Substitutions in a minibinder against a Halobacterium salinarum DUF4352 protein

The binder covered a surface formed mostly by loops, bordered by a short helix and parts of a sheet, on a DUF4352 domain-containing protein from Halobacterium salinarum. All structures and outcomes here came from a structural model, so they are plausible predictions that no measurement has confirmed.

Target sequence: MEYRTAIGSFSEAADGYEYAIVDITTANSTDQEISVSSLLQMECKDGRGFSYSGSLTAMSQLDQAYPQGSSLGPGEERRGKVPYEIPTDAEPLYWMFEFSVLVNGYKTFWQLR

Starting binder sequence: MLLKKLFKVNGKTIELKVTDDEEYPFEAYIYDGPYDPDDPDAEEYKFKTQPELVKFVMKFVKENQ

Predicted complex (target, then binder):
Amino acid sequence: MEYRTAIGSFSEAADGYEYAIVDITTANSTDQEISVSSLLQMECKDGRGFSYSGSLTAMSQLDQAYPQGSSLGPGEERRGKVPYEIPTDAEPLYWMFEFSVLVNGYKTFWQLR
Amino acid sequence: MLLKKLFKVNGKTIELKVTDDEEYPFEAYIYDGPYDPDDPDAEEYKFKTQPELVKFVMKFVKENQ
Repeated sequence: MEYRTAIGSFSEAADGYEYAIVDITTANSTDQEISVSSLLQMECKDGRGFSYSGSLTAMSQLDQAYPQGSSLGPGEERRGKVPYEIPTDAEPLYWMFEFSVLVNGYKTFWQLR
Repeated sequence: MLLKKLFKVNGKTIELKVTDDEEYPFEAYIYDGPYDPDDPDAEEYKFKTQPELVKFVMKFVKENQ
């Protein structure tokens, strides 16, 4: 995981915040096409229960950003980076993935720090 | 409501919602400043699929950088 105070010309983290840049690989091990979006299915959470969505402006300027849009076919993988604007004192920090946005699905958490 | 997420883009706010609506479960609301759930002027957009919602959002981000 990488930390920056700015991404490109138009995205600076607020005072007391930093960009946590998470390198993410999602793999479809099912026999169906699935829809995967960093917008709806991914977020960071801290130990106090606060949630942080990916920074859209930072994503638009980040090299190797997690690809947006299309379905992930059976056996396919998608890799890219998602920048989260996080308080510098947010510890522990977790990354969360939501498996299905149309029903209350299973959520998976990974500790980042 | 199944899911709600808020995003900031150049001073504006995008609210994304997923609901149990059988035809248009994916919703986007655009606020011309900080999030205000009582704002009567928020722009409302509804979509049948997640890829359509995502495409709309990424276009909005590109146009409002």

The 65-residue binder faced the target mainly with its first strand and its helix. The target offered nonpolar side chains at L39, L40, L56, V101 and L102, with serines and the acidic E43 and E98 around them. All substitutions were in the binder. Each mutant was made from and compared with the template, the best design up to that point.

1. K5R, in the first strand, gave a predicted gain in binding and became the template. The lysine had formed a salt bridge with target E43 and lain against L39 and L40. Arginine kept the bridge, gave up L39 and added a hydrogen bond to the L40 backbone, while the backbone of binder L6 gained one to target S53. The guanidinium group, with its several donors, probably suited a site offering both a carboxylate and a backbone carbonyl.

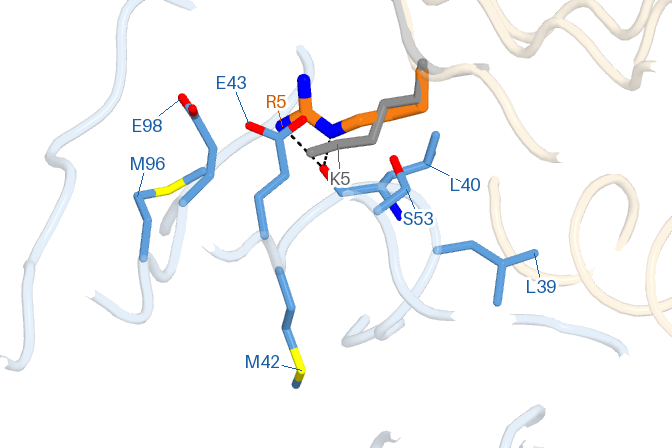
K5R near target L40, E43 and S53, with the old side chain in gray, the new one in orange and target residues in blue. The close-ups each come from a single predicted structure, whose polar contacts are dashed; the text counts only contacts that most of the models share.

2. F26M with L53E was predicted to bind more weakly and was discarded. F26, in the third strand, had covered target L40, V101 and L102, whereas methionine reached only L102. In the helix, L53 had rested on target L40, which glutamate only grazed. Both substitutions removed cover from L40, and the second brought a charge near it, so either could have been responsible.

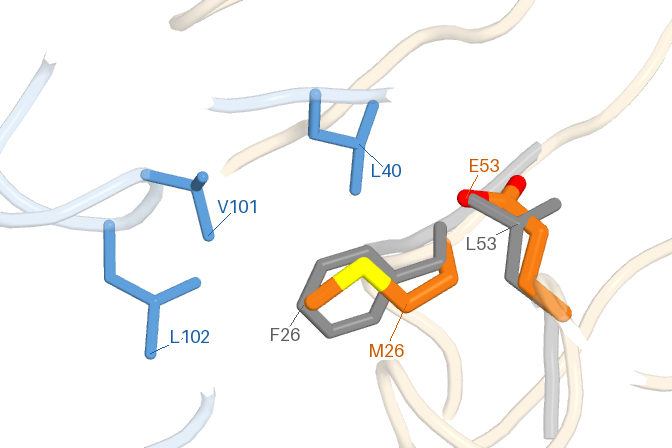
F26M and L53E beside target L40, V101 and L102.

3. V18L with Q50W produced a large predicted loss and was not kept. V18, in the second strand, had contacted target L40 and V101. Q50, in the helix, had hydrogen-bonded to target S35 and Q41 and lain against S37 and L40. The mutant could not be placed reliably on the target, leaving no new contacts to interpret, although crowding by the larger side chains was a possible cause.

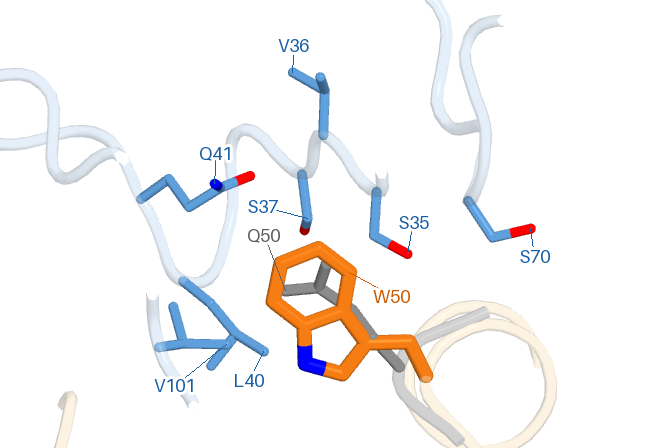
Q50W among target S35, S37, L40 and Q41.

4. The combination of L3M, Q50Y, P51R and V54E was predicted to impair binding, and the template stood. M3 reached target L40 and E98 in addition to V101. Y50 exchanged hydrogen bonds to target S35 and Q41 for one to S37, and R51, like the proline, made only marginal contact. E54 left target L39 and bonded to the G69 backbone. Binder V18 and F26 lost target V101, and binder P25 lost L102, suggesting that looser nonpolar packing outweighed the additions.

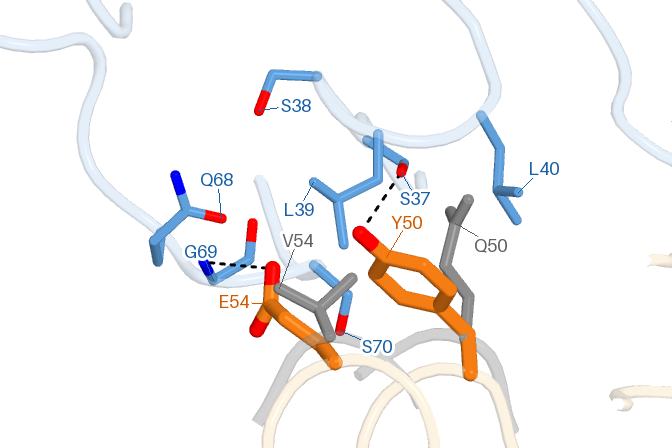
Q50Y and V54E near target S37, L39, L40, Q68 and G69.

5. With L2R and L3I, predicted affinity increased, and both entered the template. L2, near the start of the first strand, had touched only target L102. Arginine kept that contact, reached V103 and hydrogen-bonded to the L102 backbone. I3 lay against target V101 as leucine had. The visible changes pointed to arginine, whose long chain can rest on nonpolar residues while its tip binds backbone, but the two substitutions were not separated.

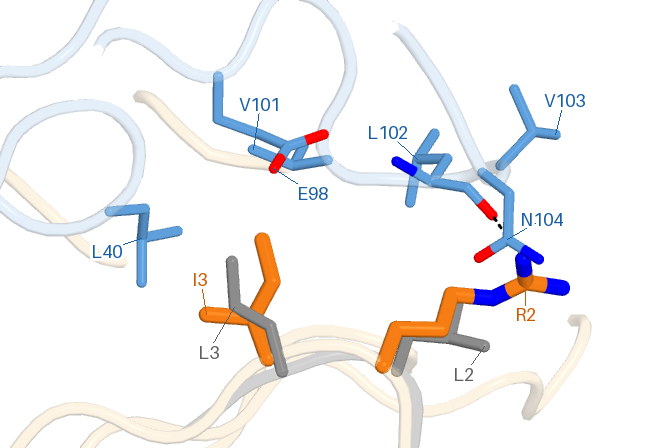
L2R and L3I beside target E98, V101, L102 and V103.

6. Predicted binding was stronger for the mutant combining D20P, Q50M, V54D and K55N, which became the template. P20 gave a binder loop a new contact with target L102. M50 gave up the glutamine's hydrogen bonds but lay against target S35, V36, S37, L40 and V101. D54 kept target L39, left Q68 and hydrogen-bonded to S37, while N55 only brushed Q68 and G69. Binder P51, V57 and M58 gained target G69, L56 and S60, respectively, although binder R2 lost its bond to the L102 backbone. The helix appeared to sit more closely, but no single substitution could be credited.

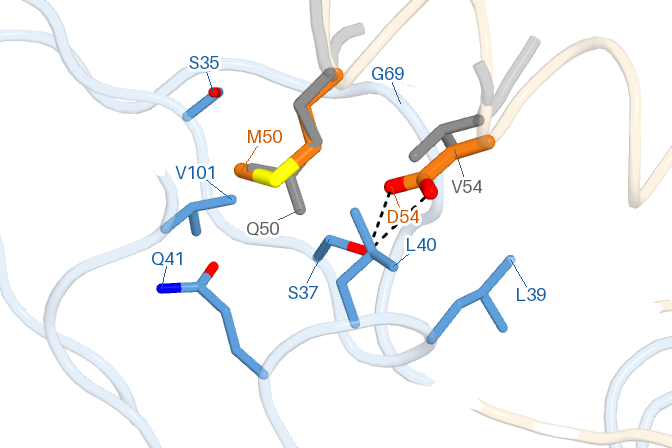
Q50M and V54D among target S35, S37, L39, L40 and V101.

7. E27Q left predicted binding essentially unchanged and was not adopted. Neither side chain at this third-strand position made a steady contact with the target, consistent with the charge there mattering little.

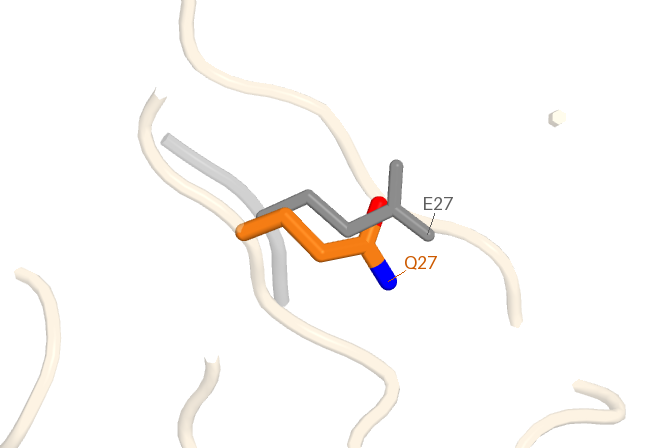
E27Q, with no target residue close enough to be drawn.

8. M50F caused a large decrease in predicted affinity and was rejected. Phenylalanine touched the same target residues as methionine, but binder P51 lost target S35 and G69, and binder D54 lost L39. The rigid ring probably held this end of the helix away from a surface to which methionine could conform. The earlier mutants with tryptophan or tyrosine here fitted that reading.

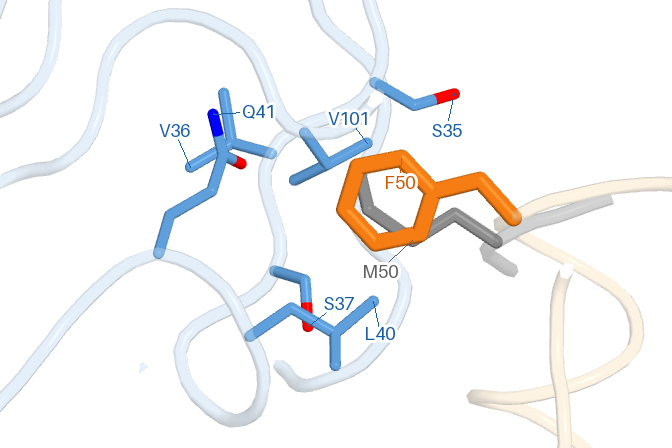
M50F among target S35, V36, S37, L40 and V101.

9. Q65H, at the binder's C terminus, was predicted to bind more weakly, so glutamine stayed. It had hydrogen-bonded to target S60, whereas histidine lay against target F10. Binder M58 gained target M59, and binder D54 lost L39. A shift of the helix may have been involved, but the contacts did not establish the cause.

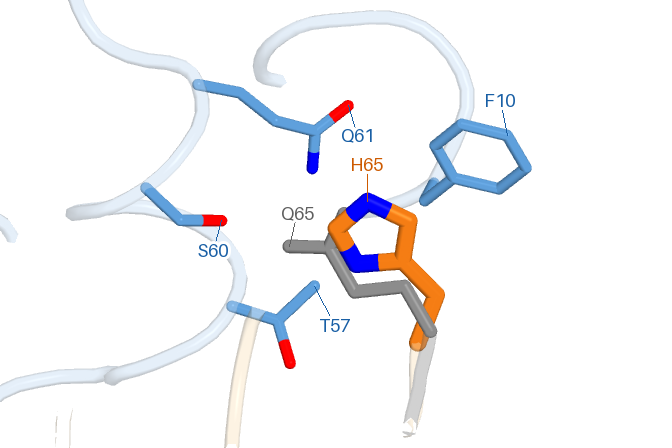
Q65H near target F10, T57 and S60.

10. R2M with F7Y gave a predicted loss and was set aside. In this template, R2 formed a salt bridge with target E98, bonded to the backbone of S100 and V103, and lay along V101 to V103. Methionine made no steady contact. Y7, in the first strand, kept the ring's contacts with target L39, S53, G54 and L56 and added a hydrogen bond to the L39 backbone, but binder L6 lost its backbone bond to target S53. Either that bond or the arginine's network could have accounted for the result.

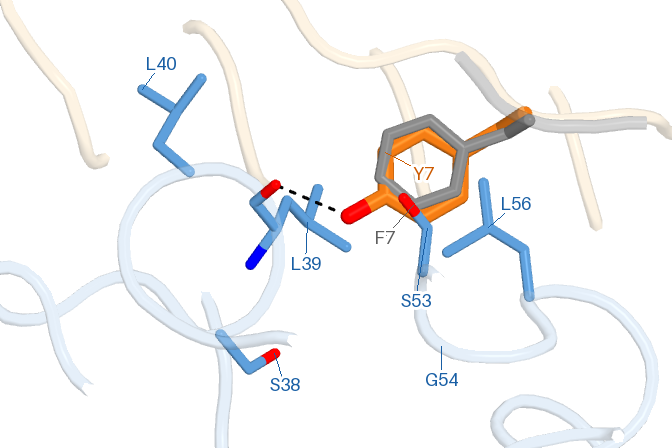
F7Y beside target L39, S53, G54 and L56.

11. D54Y was predicted to impair binding severely and was not retained. Tyrosine touched target L39 and Q68 but lacked the aspartate's hydrogen bond to S37. Binder P51 also lost target S35, and binder M58 lost Q68. A short side chain able to accept the serine's hydrogen bond seemed to suit this face of the helix better than a bulky ring.

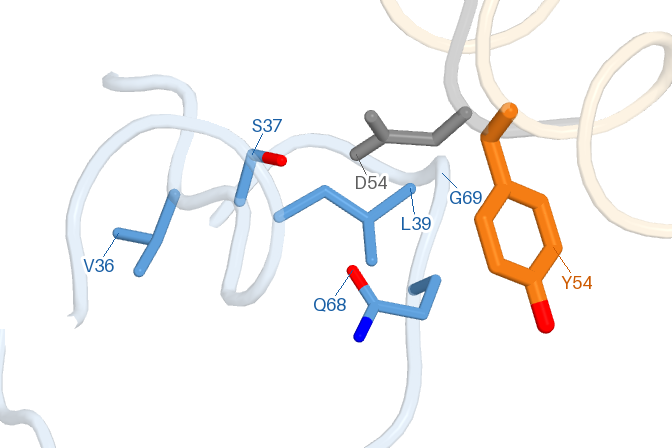
D54Y near target S37, L39 and Q68.

12. Predicted binding was far weaker with R2V, P20I, L53R and M58H together, and none was carried forward. The substitutions removed the arginine that bridged to target E98, the proline on L102, the leucine on L40 and the methionine on S60 and Q68. The model found no dependable arrangement of the complex, so their separate effects were unknown.

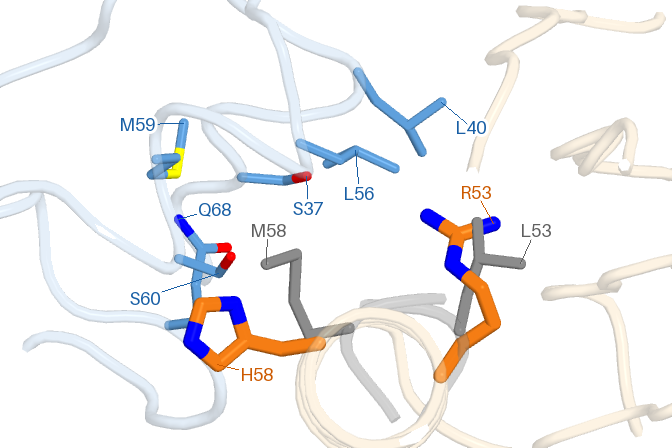
M58H and L53R near target L40, S60 and Q68.

13. R5E with I14T led to a large predicted loss, leaving the template unchanged. Glutamate bonded to target S53, but placed a negative charge beside E43, where arginine had formed a salt bridge. Binder L6 lost its backbone bond to S53, and binder F7 lost target L39 and G54. T14, in the second strand, gave up only a faint contact with target L56. Repulsion that displaced the first strand was the likelier explanation, though it was not tested alone.

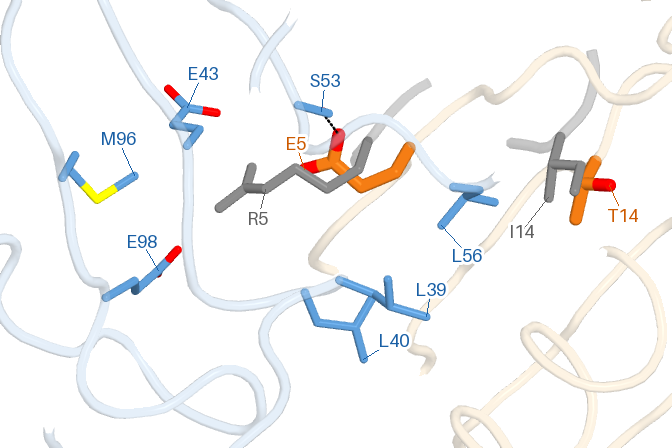
R5E and I14T near target L40, E43, S53 and L56.

14. E52A with Q65N was predicted to bind more tightly and became the template. Position 52, in the helix, had no steady target contact before or after, and N65 only grazed target S60, to which glutamine had hydrogen-bonded. The contacts did not explain the gain, but showed that this bond was dispensable in the model. Alanine may have favored the helix or usefully removed a negative charge, given the acidic target.

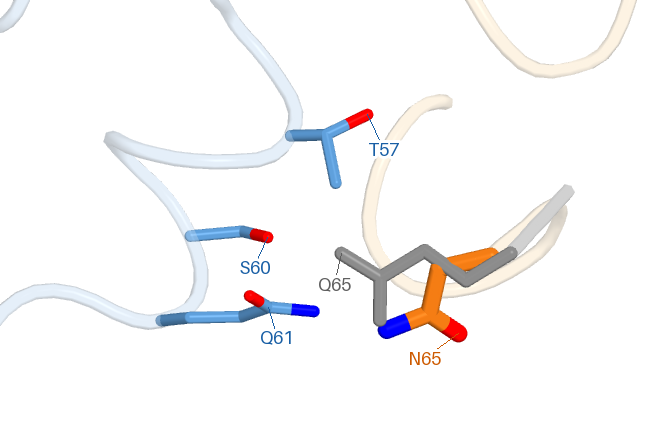
Q65N beside target T57, S60 and Q61.

15. For D21E with A42P, predicted affinity decreased, and both were dropped. These binder loop positions made no steady target contact in either form. Binder M58 lost target S60, so any effect was presumably indirect, perhaps through a change in loop shape.

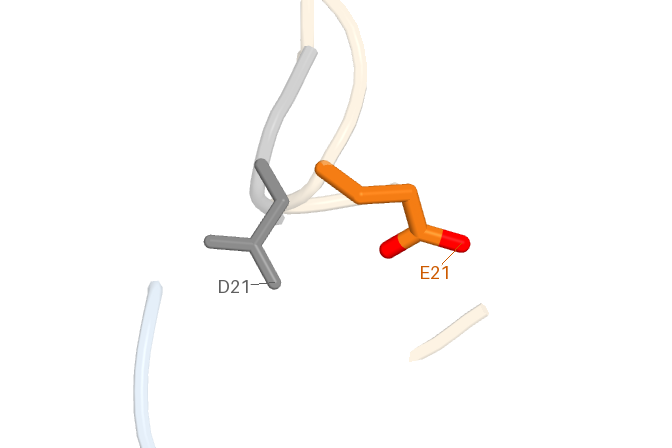
D21E, with no target residue near enough to be shown.

16. The first-strand substitutions R2L, I3M, L6V and F7Y were together predicted to bind much more weakly and were rejected. L2 kept none of the arginine's contacts. M3 added target L40, and Y7 again bonded to the L39 backbone, though it lost G54. V6 scarcely reached target S53, and the backbone hydrogen bond was gone. Binder R5 and V57 also lost close contact with target E43 and L56, respectively. As in mutant 10, the added contacts apparently could not replace the strand's polar anchors.

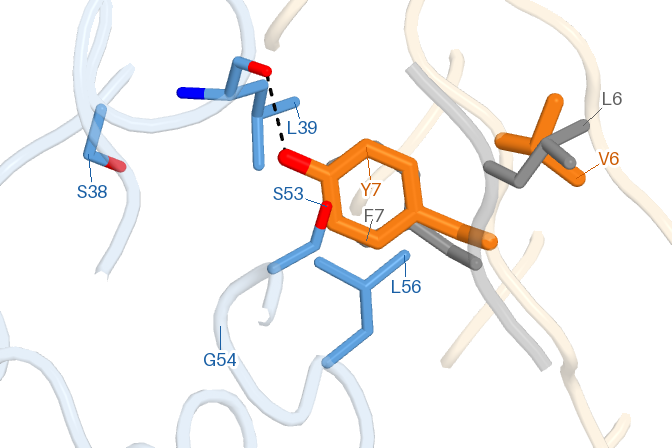
F7Y and L6V near target L39, S53, G54 and L56.

17. N65I was predicted to impair binding, and asparagine was retained. Isoleucine rested on target T57 instead of brushing S60, while binder D54 lost target L39 and binder V57 lost L56. As with histidine, a new contact at the terminus coincided with poorer packing along the helix, which may have been the greater cost.

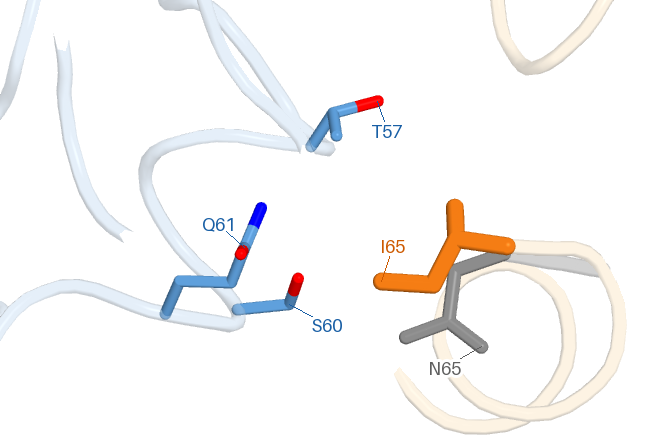
N65I near target T57, S60 and Q61.

18. K4M with K17R resulted in weaker predicted binding and was not kept. Neither position, in the first and second strands, contacted the target steadily before or after. The contacts offered no explanation.

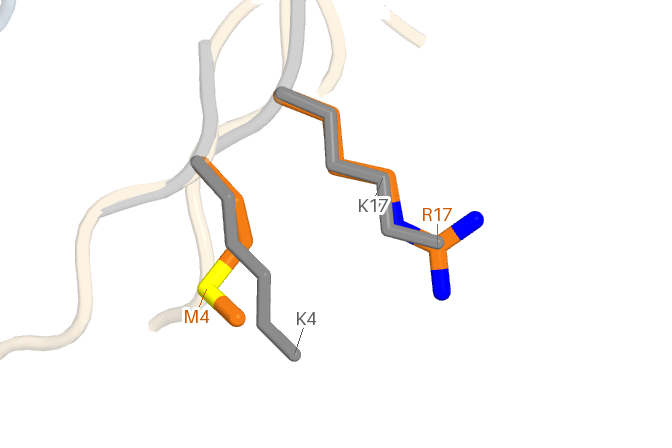
K4M and K17R, with no target residue within drawing range.

19. Combining R2P, R5K, D54E and V57I gave a large predicted loss, and the template was retained. P2 lost all of the arginine's contacts. K5 kept the salt bridge with target E43 but not the bond to the L40 backbone, undoing what mutant 1 had added there. E54 still bonded to target S37 and reached Q68 and the G69 backbone, but left L39. I57 touched target L39 and L56 as valine had. Binder M50 and P51 lost target V36 and S35, respectively. Removal of both arginines probably contributed, although the substitutions were not tested separately in this template.

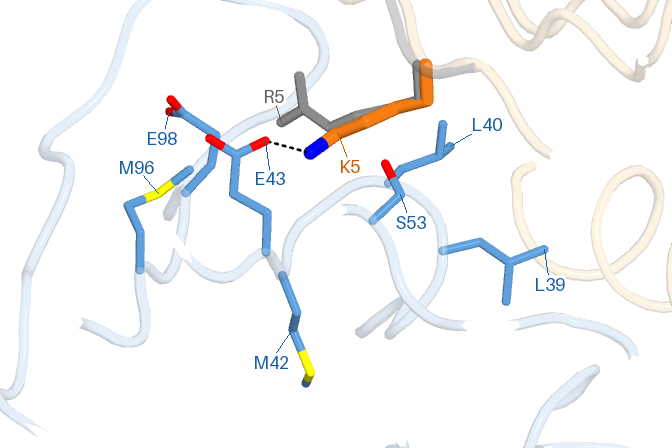
R5K near target L40, E43 and S53.

The best design overall was mutant 14, which carried L2R, L3I, K5R, D20P, Q50M, E52A, V54D, K55N and Q65N. It was predicted to bind far more tightly than the starting design, and its interface was modelled with confidence.

Final binder sequence: MRIKRLFKVNGKTIELKVTPDEEYPFEAYIYDGPYDPDDPDAEEYKFKTMPALDNFVMKFVKENN

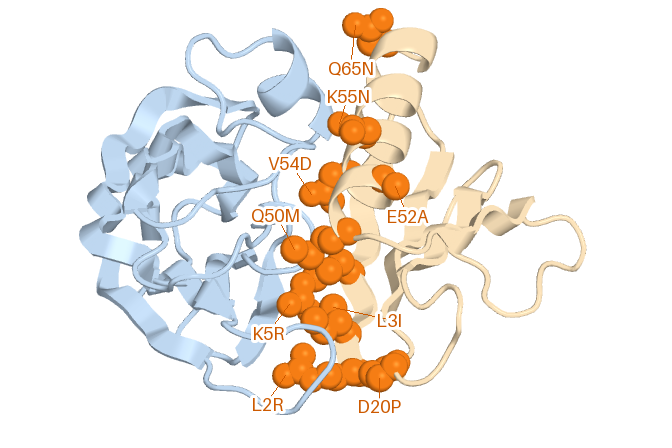
The final complex, with the target in pale blue, the binder in pale orange and side chains that differ from the start as orange spheres.

Overall, the predictions favored nonpolar cover for the middle of this surface. Binder L16, V18, F26, M50 and L53 surrounded target L40, binder F7, V9, V57 and V61 covered target L56, and binder P20, P25 and F26 met target L102. Along the first strand, they favored arginines that paired with both an acid and the target backbone: R5 with target E43 and L40, and R2 with target E98 and the S100 to V103 loop. The backbone bond from binder L6 to target S53 accompanied these anchors. Support for R5 came from a single substitution, whereas R2 was only ever changed alongside others. On the helix, the favored design had a flexible methionine at 50, a short aspartate at 54 facing target S37, and a small polar residue at 65.

The predictions argued against aromatic rings at binder positions 50 and 54, and against histidine or isoleucine at 65. Less directly, they disfavored an acid opposite target E43, loss of the arginine at 2 and reduced cover on target L40. New contacts tended not to help when they came at the expense of existing packing or backbone hydrogen bonds.